# A nanobody against a nucleoside phosphorylase domain-containing protein

The starting design was a nanobody that met its target with CDR3, part of CDR2 and a stretch of framework. The target was a nucleoside phosphorylase domain-containing protein from Gammaproteobacteria, possibly a single domain of it.

Target sequence: MIDYTYDREHTYFGSEHGPVKHVDFTHPYTEKLRKIIIDSASRNMIPVTTTGIYAATQGPRFETAAEIDRMERDGATIVGMTGMPEAGLARELDLDFAVIAVVSNPAAGRSESEISVDEITSMLQQGMNKTRALLELVIPQL

Starting nanobody: QVQLQESGGGLVQAGGSLRLSCAASGSISDIDSMGWYRQAPGKQREFVAISIGGLGLYAGSVKGRFTISRDNAKNTVYLQMNSLEPEDTAVYYCNVLQNYRIYWGQGTQVTVSA

The two are predicted to dock like this:
């Protein structure tokens, strides 16, 4: 994960609420939880990409083509507007955290054609159906 | 913004119980989580419990004694505190995570006498 967000609160702990808490965030996602998700998807023939680097962006506007070029050079493979501050806050509370990302469209400047709202909606619906099926398999194992 | 009002604090003898409430009001939309923290005199604020998606998660020091619950219709979180010990004496703060902002209440005093 690479965090490009701004104007979000990233800690439960600060000068107003006591001393700053420094958490180890080398690995933002819980590997045990990731393995359960990946294994469940594999056993049930749900196609998932098991590797990637998520770029968290502020929104609500979409990224510029230049911003996408920068994020890709930084090593990001997918982009979205969620996941921070939640990943950091979960670590402060010693909670397990993982992300299932639904990829709906190419990023800015990466499509040769205009992307319609109908195409985005269809891709999101297909991805969400797979995600629900995967969650039904994962939740009992937790 | 979001306003939080805690209630239900007070004085109780060791082994007793209290139920805290925290009602959220103002600009309520999709609340991500509601939780409880506490701060004893001269100590740092510490995590007590959090409610996320109907699940309750607890600090080790209160697990098995405290129960968090949430009424989404009333935007209210509760903390049932059983088997209270003098070490549980603190100001208890509720918080809400909504739209990437953390809102805090003013706190309610809980005092557990020996």
């Amino acid at each position: 994960m690479i965090d490009y967000t701004y104007d979000r609160e990233h800690t439960y702990f600060g000068s107003e609420h006591g001393p700053v808490k420094h958490v180890d965030f080398t690995h933002p996602y819980t590997e045990k939880l990731r393995k359960i998700i990946i294994d469940s998807a594999s056993r049930n023939m749900i196609p998932v990409t098991t590797t990637g680097i998520y770029a968290a962006t502020q929104g609500p506007r979409f990224e510029t083509a230049a911003e996408i070029d920068r994020m890709e050079r930084d090593g990001a493979t997918i982009v979205g507007m969620t996941g921070m501050p939640e990943a950091g806050l979960a670590r402060e509370l010693d909670l397990d955290f993982a992300v299932i990302a639904v990829v709906s469209n190419p990023a800015a400047g990466r499509s040769e054609s205009e992307i319609s709202v109908d195409e985005i909606t269809s891709m999101l619906q297909q991805g969400m159906n797979k995600t629900r099926a995967l969650l039904e398999l994962v939740i009992p194992q937790l | 913004q979001v306003q939080l009002q805690e209630s239900g604090g007070g004085l109780v003898q060791a082994g007793g119980s209290l139920r805290l409430s925290c009602a959220a009001s103002g600009s309520i939309s999709d609340i991500d989580s509601m939780g409880w923290y506490r701060q004893a005199p001269g100590k740092q604020r510490e995590f007590v419990a959090i409610s996320i998606g109907g699940l309750g998660l607890y600090a080790g020091s209160v697990k098995g004694r405290f129960t968090i619950s949430r009424d989404n219709a009333k935007n209210t979180v509760y903390l049932q505190m059983n088997s209270l010990e003098p070490e549980d004496t603190a100001v208890y703060y509720c918080n809400v995570l909504q739209n990437y902002r953390i809102y805090w209440g003013q706190g309610t005093q809980v005092t557990v006498s020996a």

Residues are numbered sequentially along each chain, without an antibody numbering scheme. Nothing was measured: the structures were computed, and each outcome reflects how a prediction model rated the interface.

CDR3 lay across the target's loop residues Asp7, Arg8, Glu9 and Tyr12 and its helical Pro85 and Leu89. The nanobody's Tyr37, Phe47 and Ile50 gathered around target Leu93, while its Arg45 and Trp104 hydrogen-bonded to target His17. Each variant was built on and compared with the best design so far, called the reference.

## CDR3 at the Asp7 loop

Changing arginine 101 to aspartate in CDR3 ranked far lower. The arginine had rested against target Asp7 and Glu9, forming a salt bridge with Asp7. The variant could not be placed reliably, so its contacts were unknown, but a negative charge was probably unwelcome beside two acidic residues.

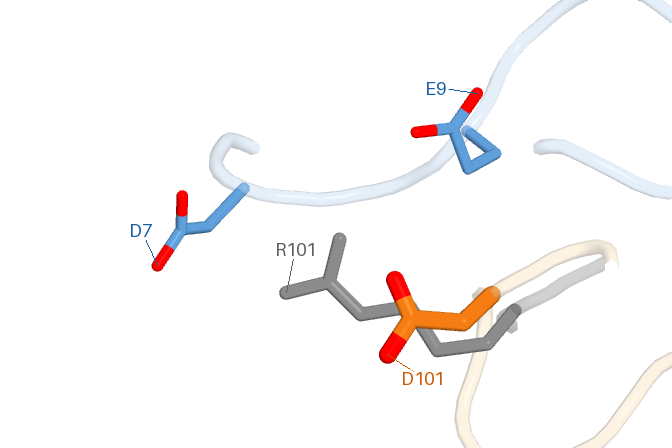
Arginine 101 to aspartate beside target Asp7 and Glu9, with the old side chain in gray, the new one in orange and target residues in blue. Throughout, dashed lines are the polar contacts of just the one model drawn; the text follows the consensus of the predictions, so the two can differ.

Replacing arginine 101 with tyrosine also had a negative predicted effect, though a smaller one, and again left the binding position uncertain. Tyrosine is neutral and cannot form the salt bridge, which suggested that the positive charge itself mattered.

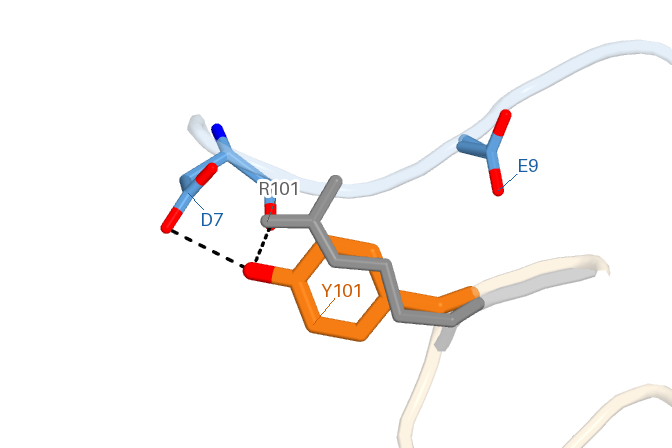
Arginine 101 to tyrosine, with target Asp7 and Glu9.

## The helical patch, CDR1 and CDR2

The CDR3 replacement of leucine 97 with phenylalanine ranked higher and became the reference. Leucine had touched only target Leu89, whereas the ring also reached Pro85 and Glu86. The broader side chain probably covered more of this helical surface.

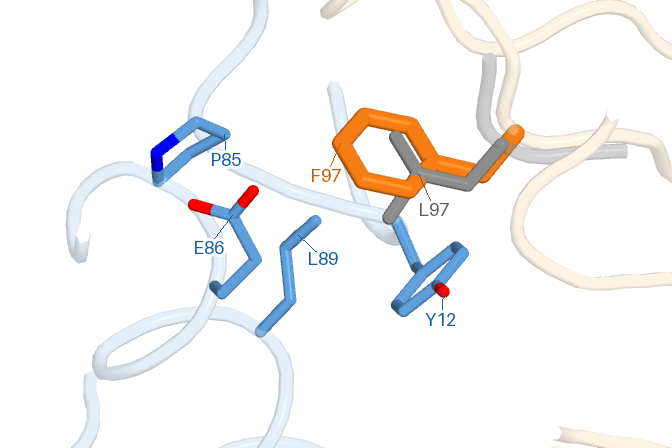
Leucine 97 to phenylalanine among target Tyr12, Pro85, Glu86 and Leu89.

Isoleucine 28 to valine, in CDR1, left the ranking essentially unchanged and was not kept. Neither side chain made lasting contact with the target.

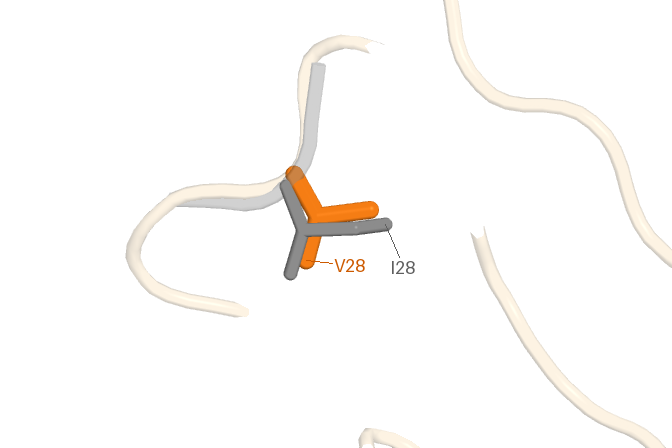
Isoleucine 28 to valine, with no target residue close enough to draw.

In CDR2, the predicted effect of leucine 57 to tyrosine was positive, and this variant, which retained Phe97, became the reference. Both side chains leaned on target Leu95, so no new partner explained the gain. A flat ring may have fitted that leucine better.

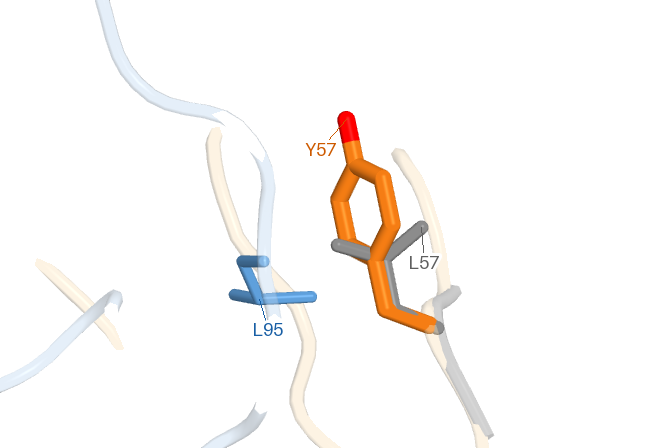
Leucine 57 to tyrosine, next to target Leu95.

## CDR3 around Arg8, Tyr12 and Pro85

Tyrosine 100 to leucine, in CDR3, ranked lower. The tyrosine had lain against target Arg8 and Pro85, with its backbone hydrogen-bonded to that of Glu9. Leucine kept the bond and the Arg8 contact but lost Pro85, apparently spanning the site less well.

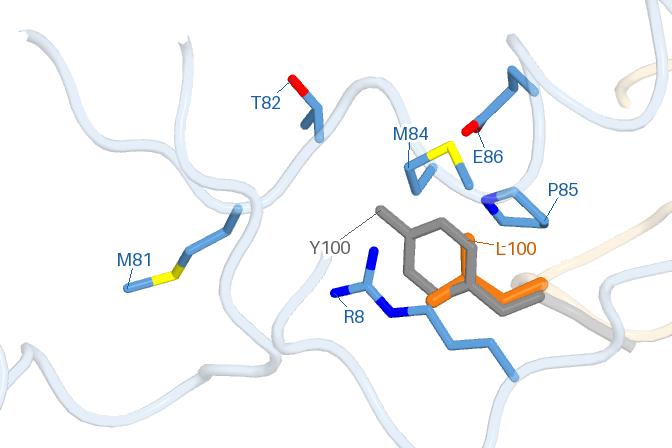
Tyrosine 100 to leucine, with target Arg8, Met81, Pro85 and Glu86.

Phenylalanine 97 to tyrosine had a roughly neutral predicted effect, so Phe97 stayed. The ring still covered target Pro85, Glu86 and Leu89, and the hydroxyl added a hydrogen bond to Glu86. Such a bond may only repay the cost of taking both partners out of water.

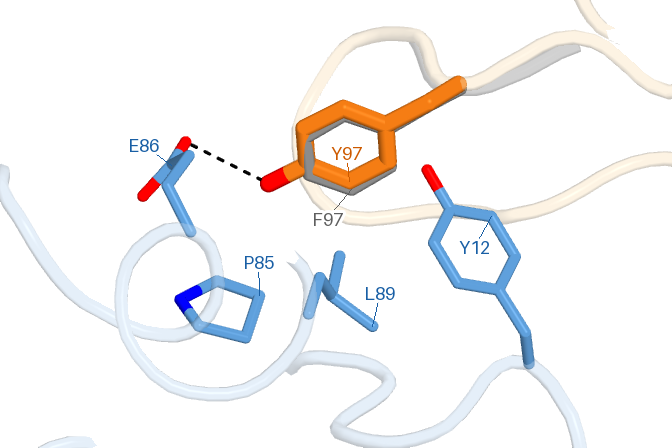
Phenylalanine 97 to tyrosine, near target Tyr12, Pro85, Glu86 and Leu89.

At the base of CDR3, asparagine 95 to tyrosine ranked far lower. Both residues touched target Tyr12, so the contacts did not account for the drop. The larger side chain may have crowded the space.

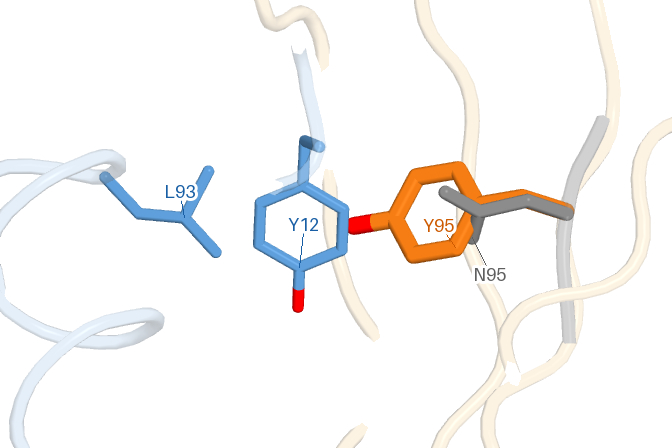
Asparagine 95 to tyrosine, with target Tyr12 and Leu93.

The predicted effect of tyrosine 100 to valine was negative. Valine kept the contacts with target Arg8 and Pro85 and the backbone bond to Glu9. Reaching Pro85 was therefore not enough, and the ring's broad surface probably counted too.

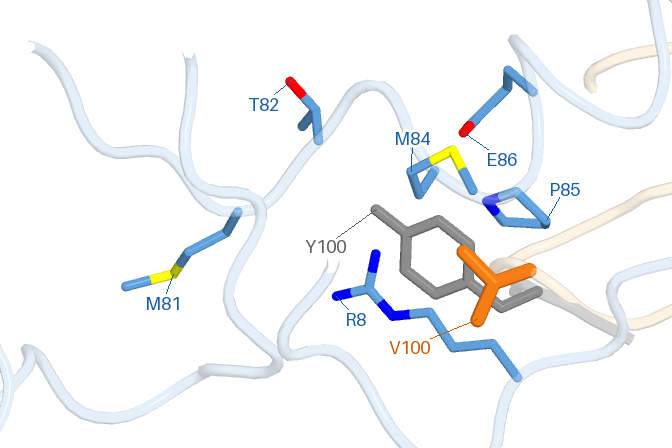
Tyrosine 100 to valine, with target Arg8, Met81, Pro85 and Glu86.

With tyrosine 100 changed to glycine, the design ranked far lower. The backbone bond to target Glu9 survived, but the packing against Arg8 and Pro85 vanished, and the nanobody's Asn95 lost touch with target Tyr12. Removing the side chain likely left a gap and loosened CDR3.

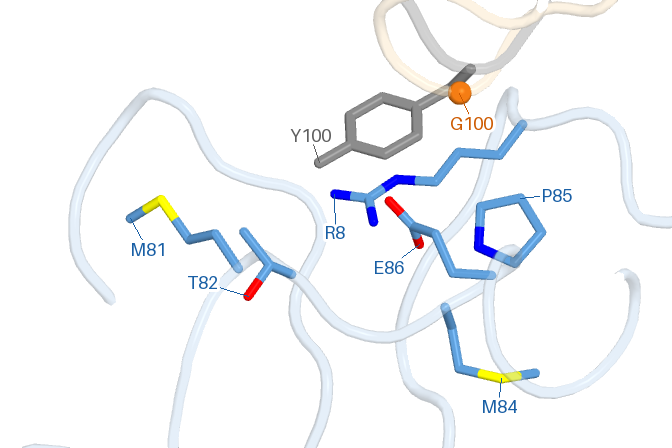
Tyrosine 100 to glycine, with target Arg8, Met81, Pro85 and Glu86.

Shortening isoleucine 102 to valine in CDR3 lowered the ranking. Valine retained the backbone hydrogen bond to target Glu9 and the packing against Glu9 and Tyr12, but no longer reached Leu89. Isoleucine's extra carbon seemed to link the target's loop to its helical surface.

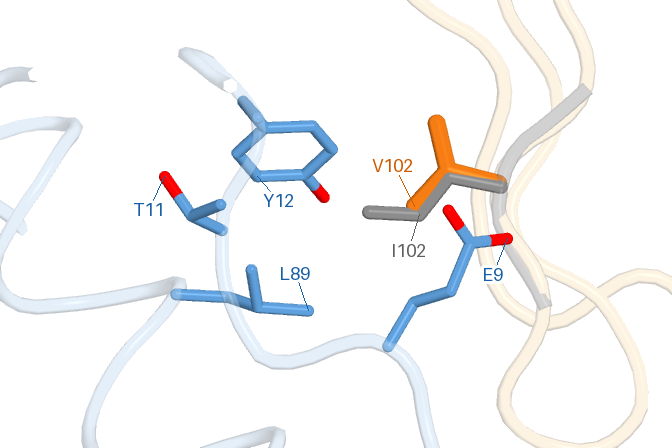
Isoleucine 102 to valine among target Glu9, Thr11, Tyr12 and Leu89.

## Charges along the Asp7 to Glu9 stretch

Arginine 101 to lysine ranked about level with the reference and was not carried forward. Lysine packed less against target Asp7, but preserved the salt bridge, the hydrogen bond to the Asp7 backbone and the Glu9 contact. Taken with the aspartate and tyrosine variants, this pointed to a need for positive charge, which either residue could supply.

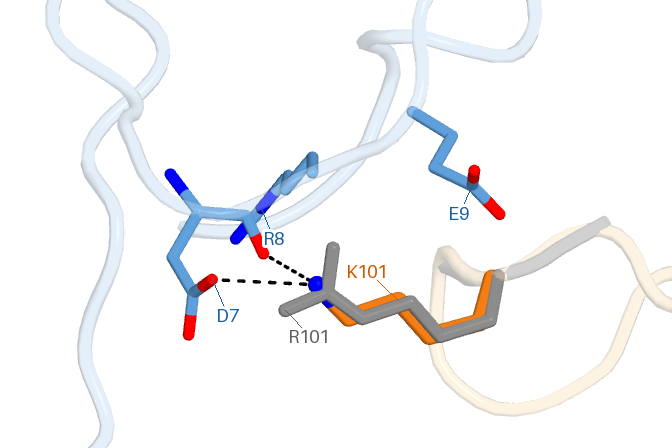
Arginine 101 to lysine, beside target Asp7, Arg8 and Glu9.

Tyrosine 100 to aspartate had a strongly negative predicted effect. Aspartate kept the contacts with target Arg8, Pro85 and Glu9 and gained a salt bridge to Arg8, but sat close to the similarly charged Glu86. Repulsion and the loss of the ring probably outweighed the new bridge.

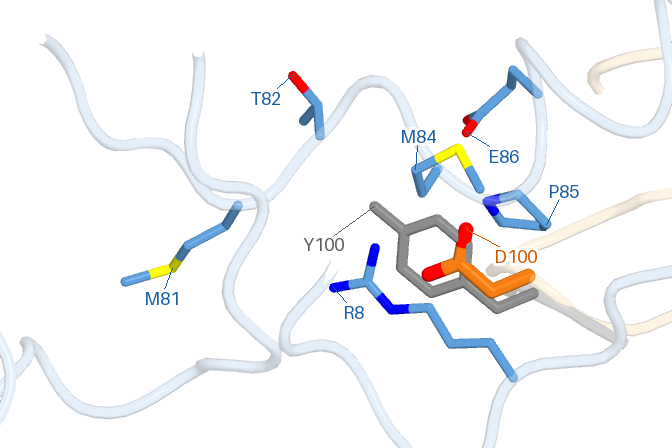
Tyrosine 100 to aspartate, with target Arg8, Pro85 and Glu86.

## The hydrophobic surface of Leu89, Leu93 and Leu95

In CDR2, isoleucine 50 to tryptophan ranked far lower. Isoleucine had nestled against target Leu93, and the tryptophan variant yielded no dependable arrangement of the complex. The bulky side chain may not have fitted where the nanobody's Tyr37 and Phe47 also met that leucine.

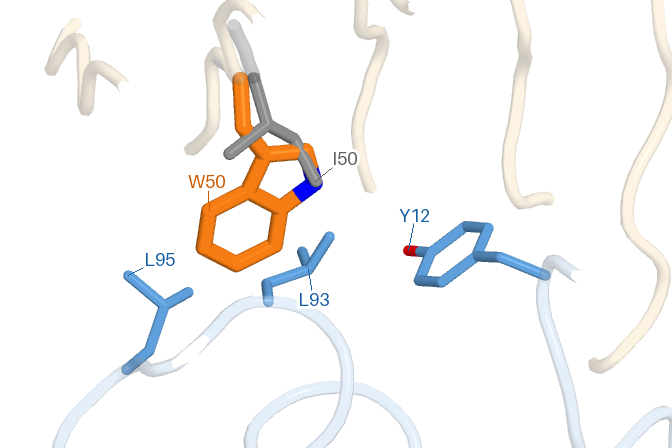
Isoleucine 50 to tryptophan, near target Tyr12, Leu93 and Leu95.

Tyrosine 57 to phenylalanine made little difference to the ranking, and Tyr57 was retained. Either ring rested on target Leu95, suggesting that the earlier gain over leucine came from the ring and did not need the hydroxyl.

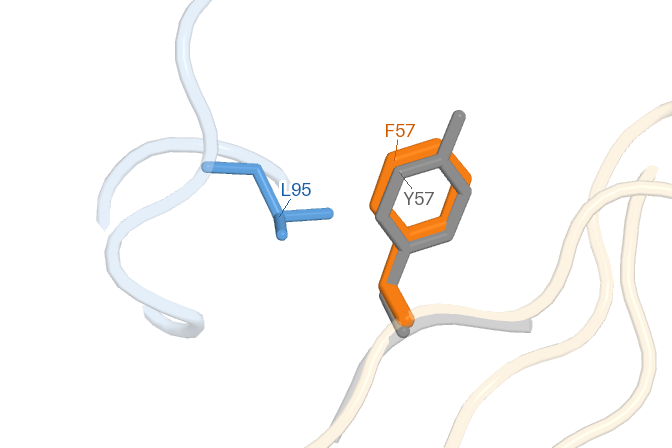
Tyrosine 57 to phenylalanine, next to target Leu95.

Enlarging phenylalanine 97 to tryptophan gave a negative predicted effect. Tryptophan kept target Leu89 but left Pro85 and Glu86 for Glu9, Thr11 and Tyr12, and the whole nanobody shifted. Its Tyr37 stopped packing against target Tyr12, Phe13 and Leu93, instead touching His17 and hydrogen-bonding to the Tyr12 backbone, while its Arg45 gained a backbone bond to target Gly18. The double ring was probably too large for the original fit.

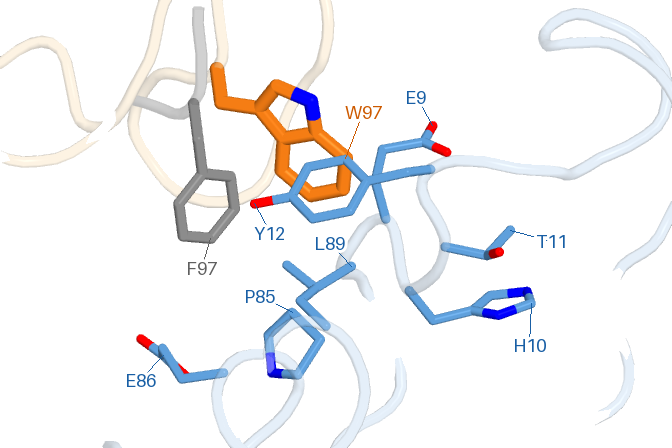
Phenylalanine 97 to tryptophan, with target Glu9, Thr11, Tyr12, Pro85, Glu86 and Leu89.

## The resulting design

The best design carried two replacements, leucine 97 to phenylalanine and leucine 57 to tyrosine. It ranked far higher than the start, and its interface was predicted with confidence.

Final nanobody: QVQLQESGGGLVQAGGSLRLSCAASGSISDIDSMGWYRQAPGKQREFVAISIGGLGYYAGSVKGRFTISRDNAKNTVYLQMNSLEPEDTAVYYCNVFQNYRIYWGQGTQVTVSA

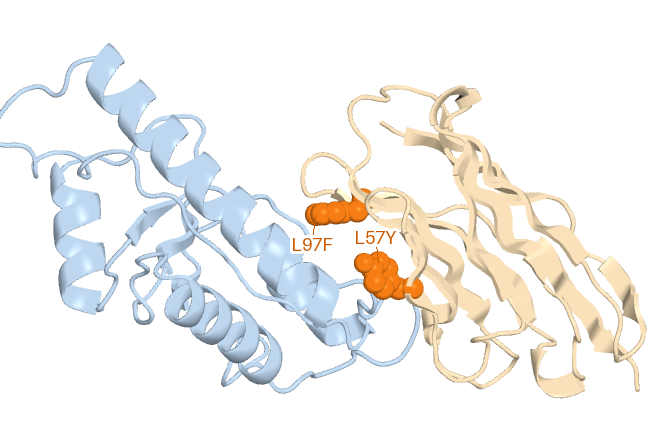
The final complex, with the target in pale blue, the nanobody in pale orange and the side chains that differ from the start as orange spheres.

## What the target wants from a binder

The predictions favored single aromatic rings at three nanobody positions: phenylalanine or tyrosine at 97 over target Pro85, Glu86 and Leu89, either ring at 57 against Leu95, and tyrosine at 100 across Arg8 and Pro85. They also favored arginine or lysine at 101, facing target Asp7 and Glu9, and isoleucine at 102, reaching from Glu9 and Tyr12 to Leu89. The nanobody's framework residues Tyr37, Gln44, Arg45, Phe47 and Trp104 formed part of the modelled interface but were never varied.

The predictions went against aspartate at 100 or 101, tyrosine at 101, and smaller side chains at 100 or 102. Added bulk had limits too: tryptophan at 50 or 97 and tyrosine at 95 all ranked lower, leaving Ile50 and Asn95 as the favored choices. A new hydrogen bond or salt bridge did not by itself improve predicted binding.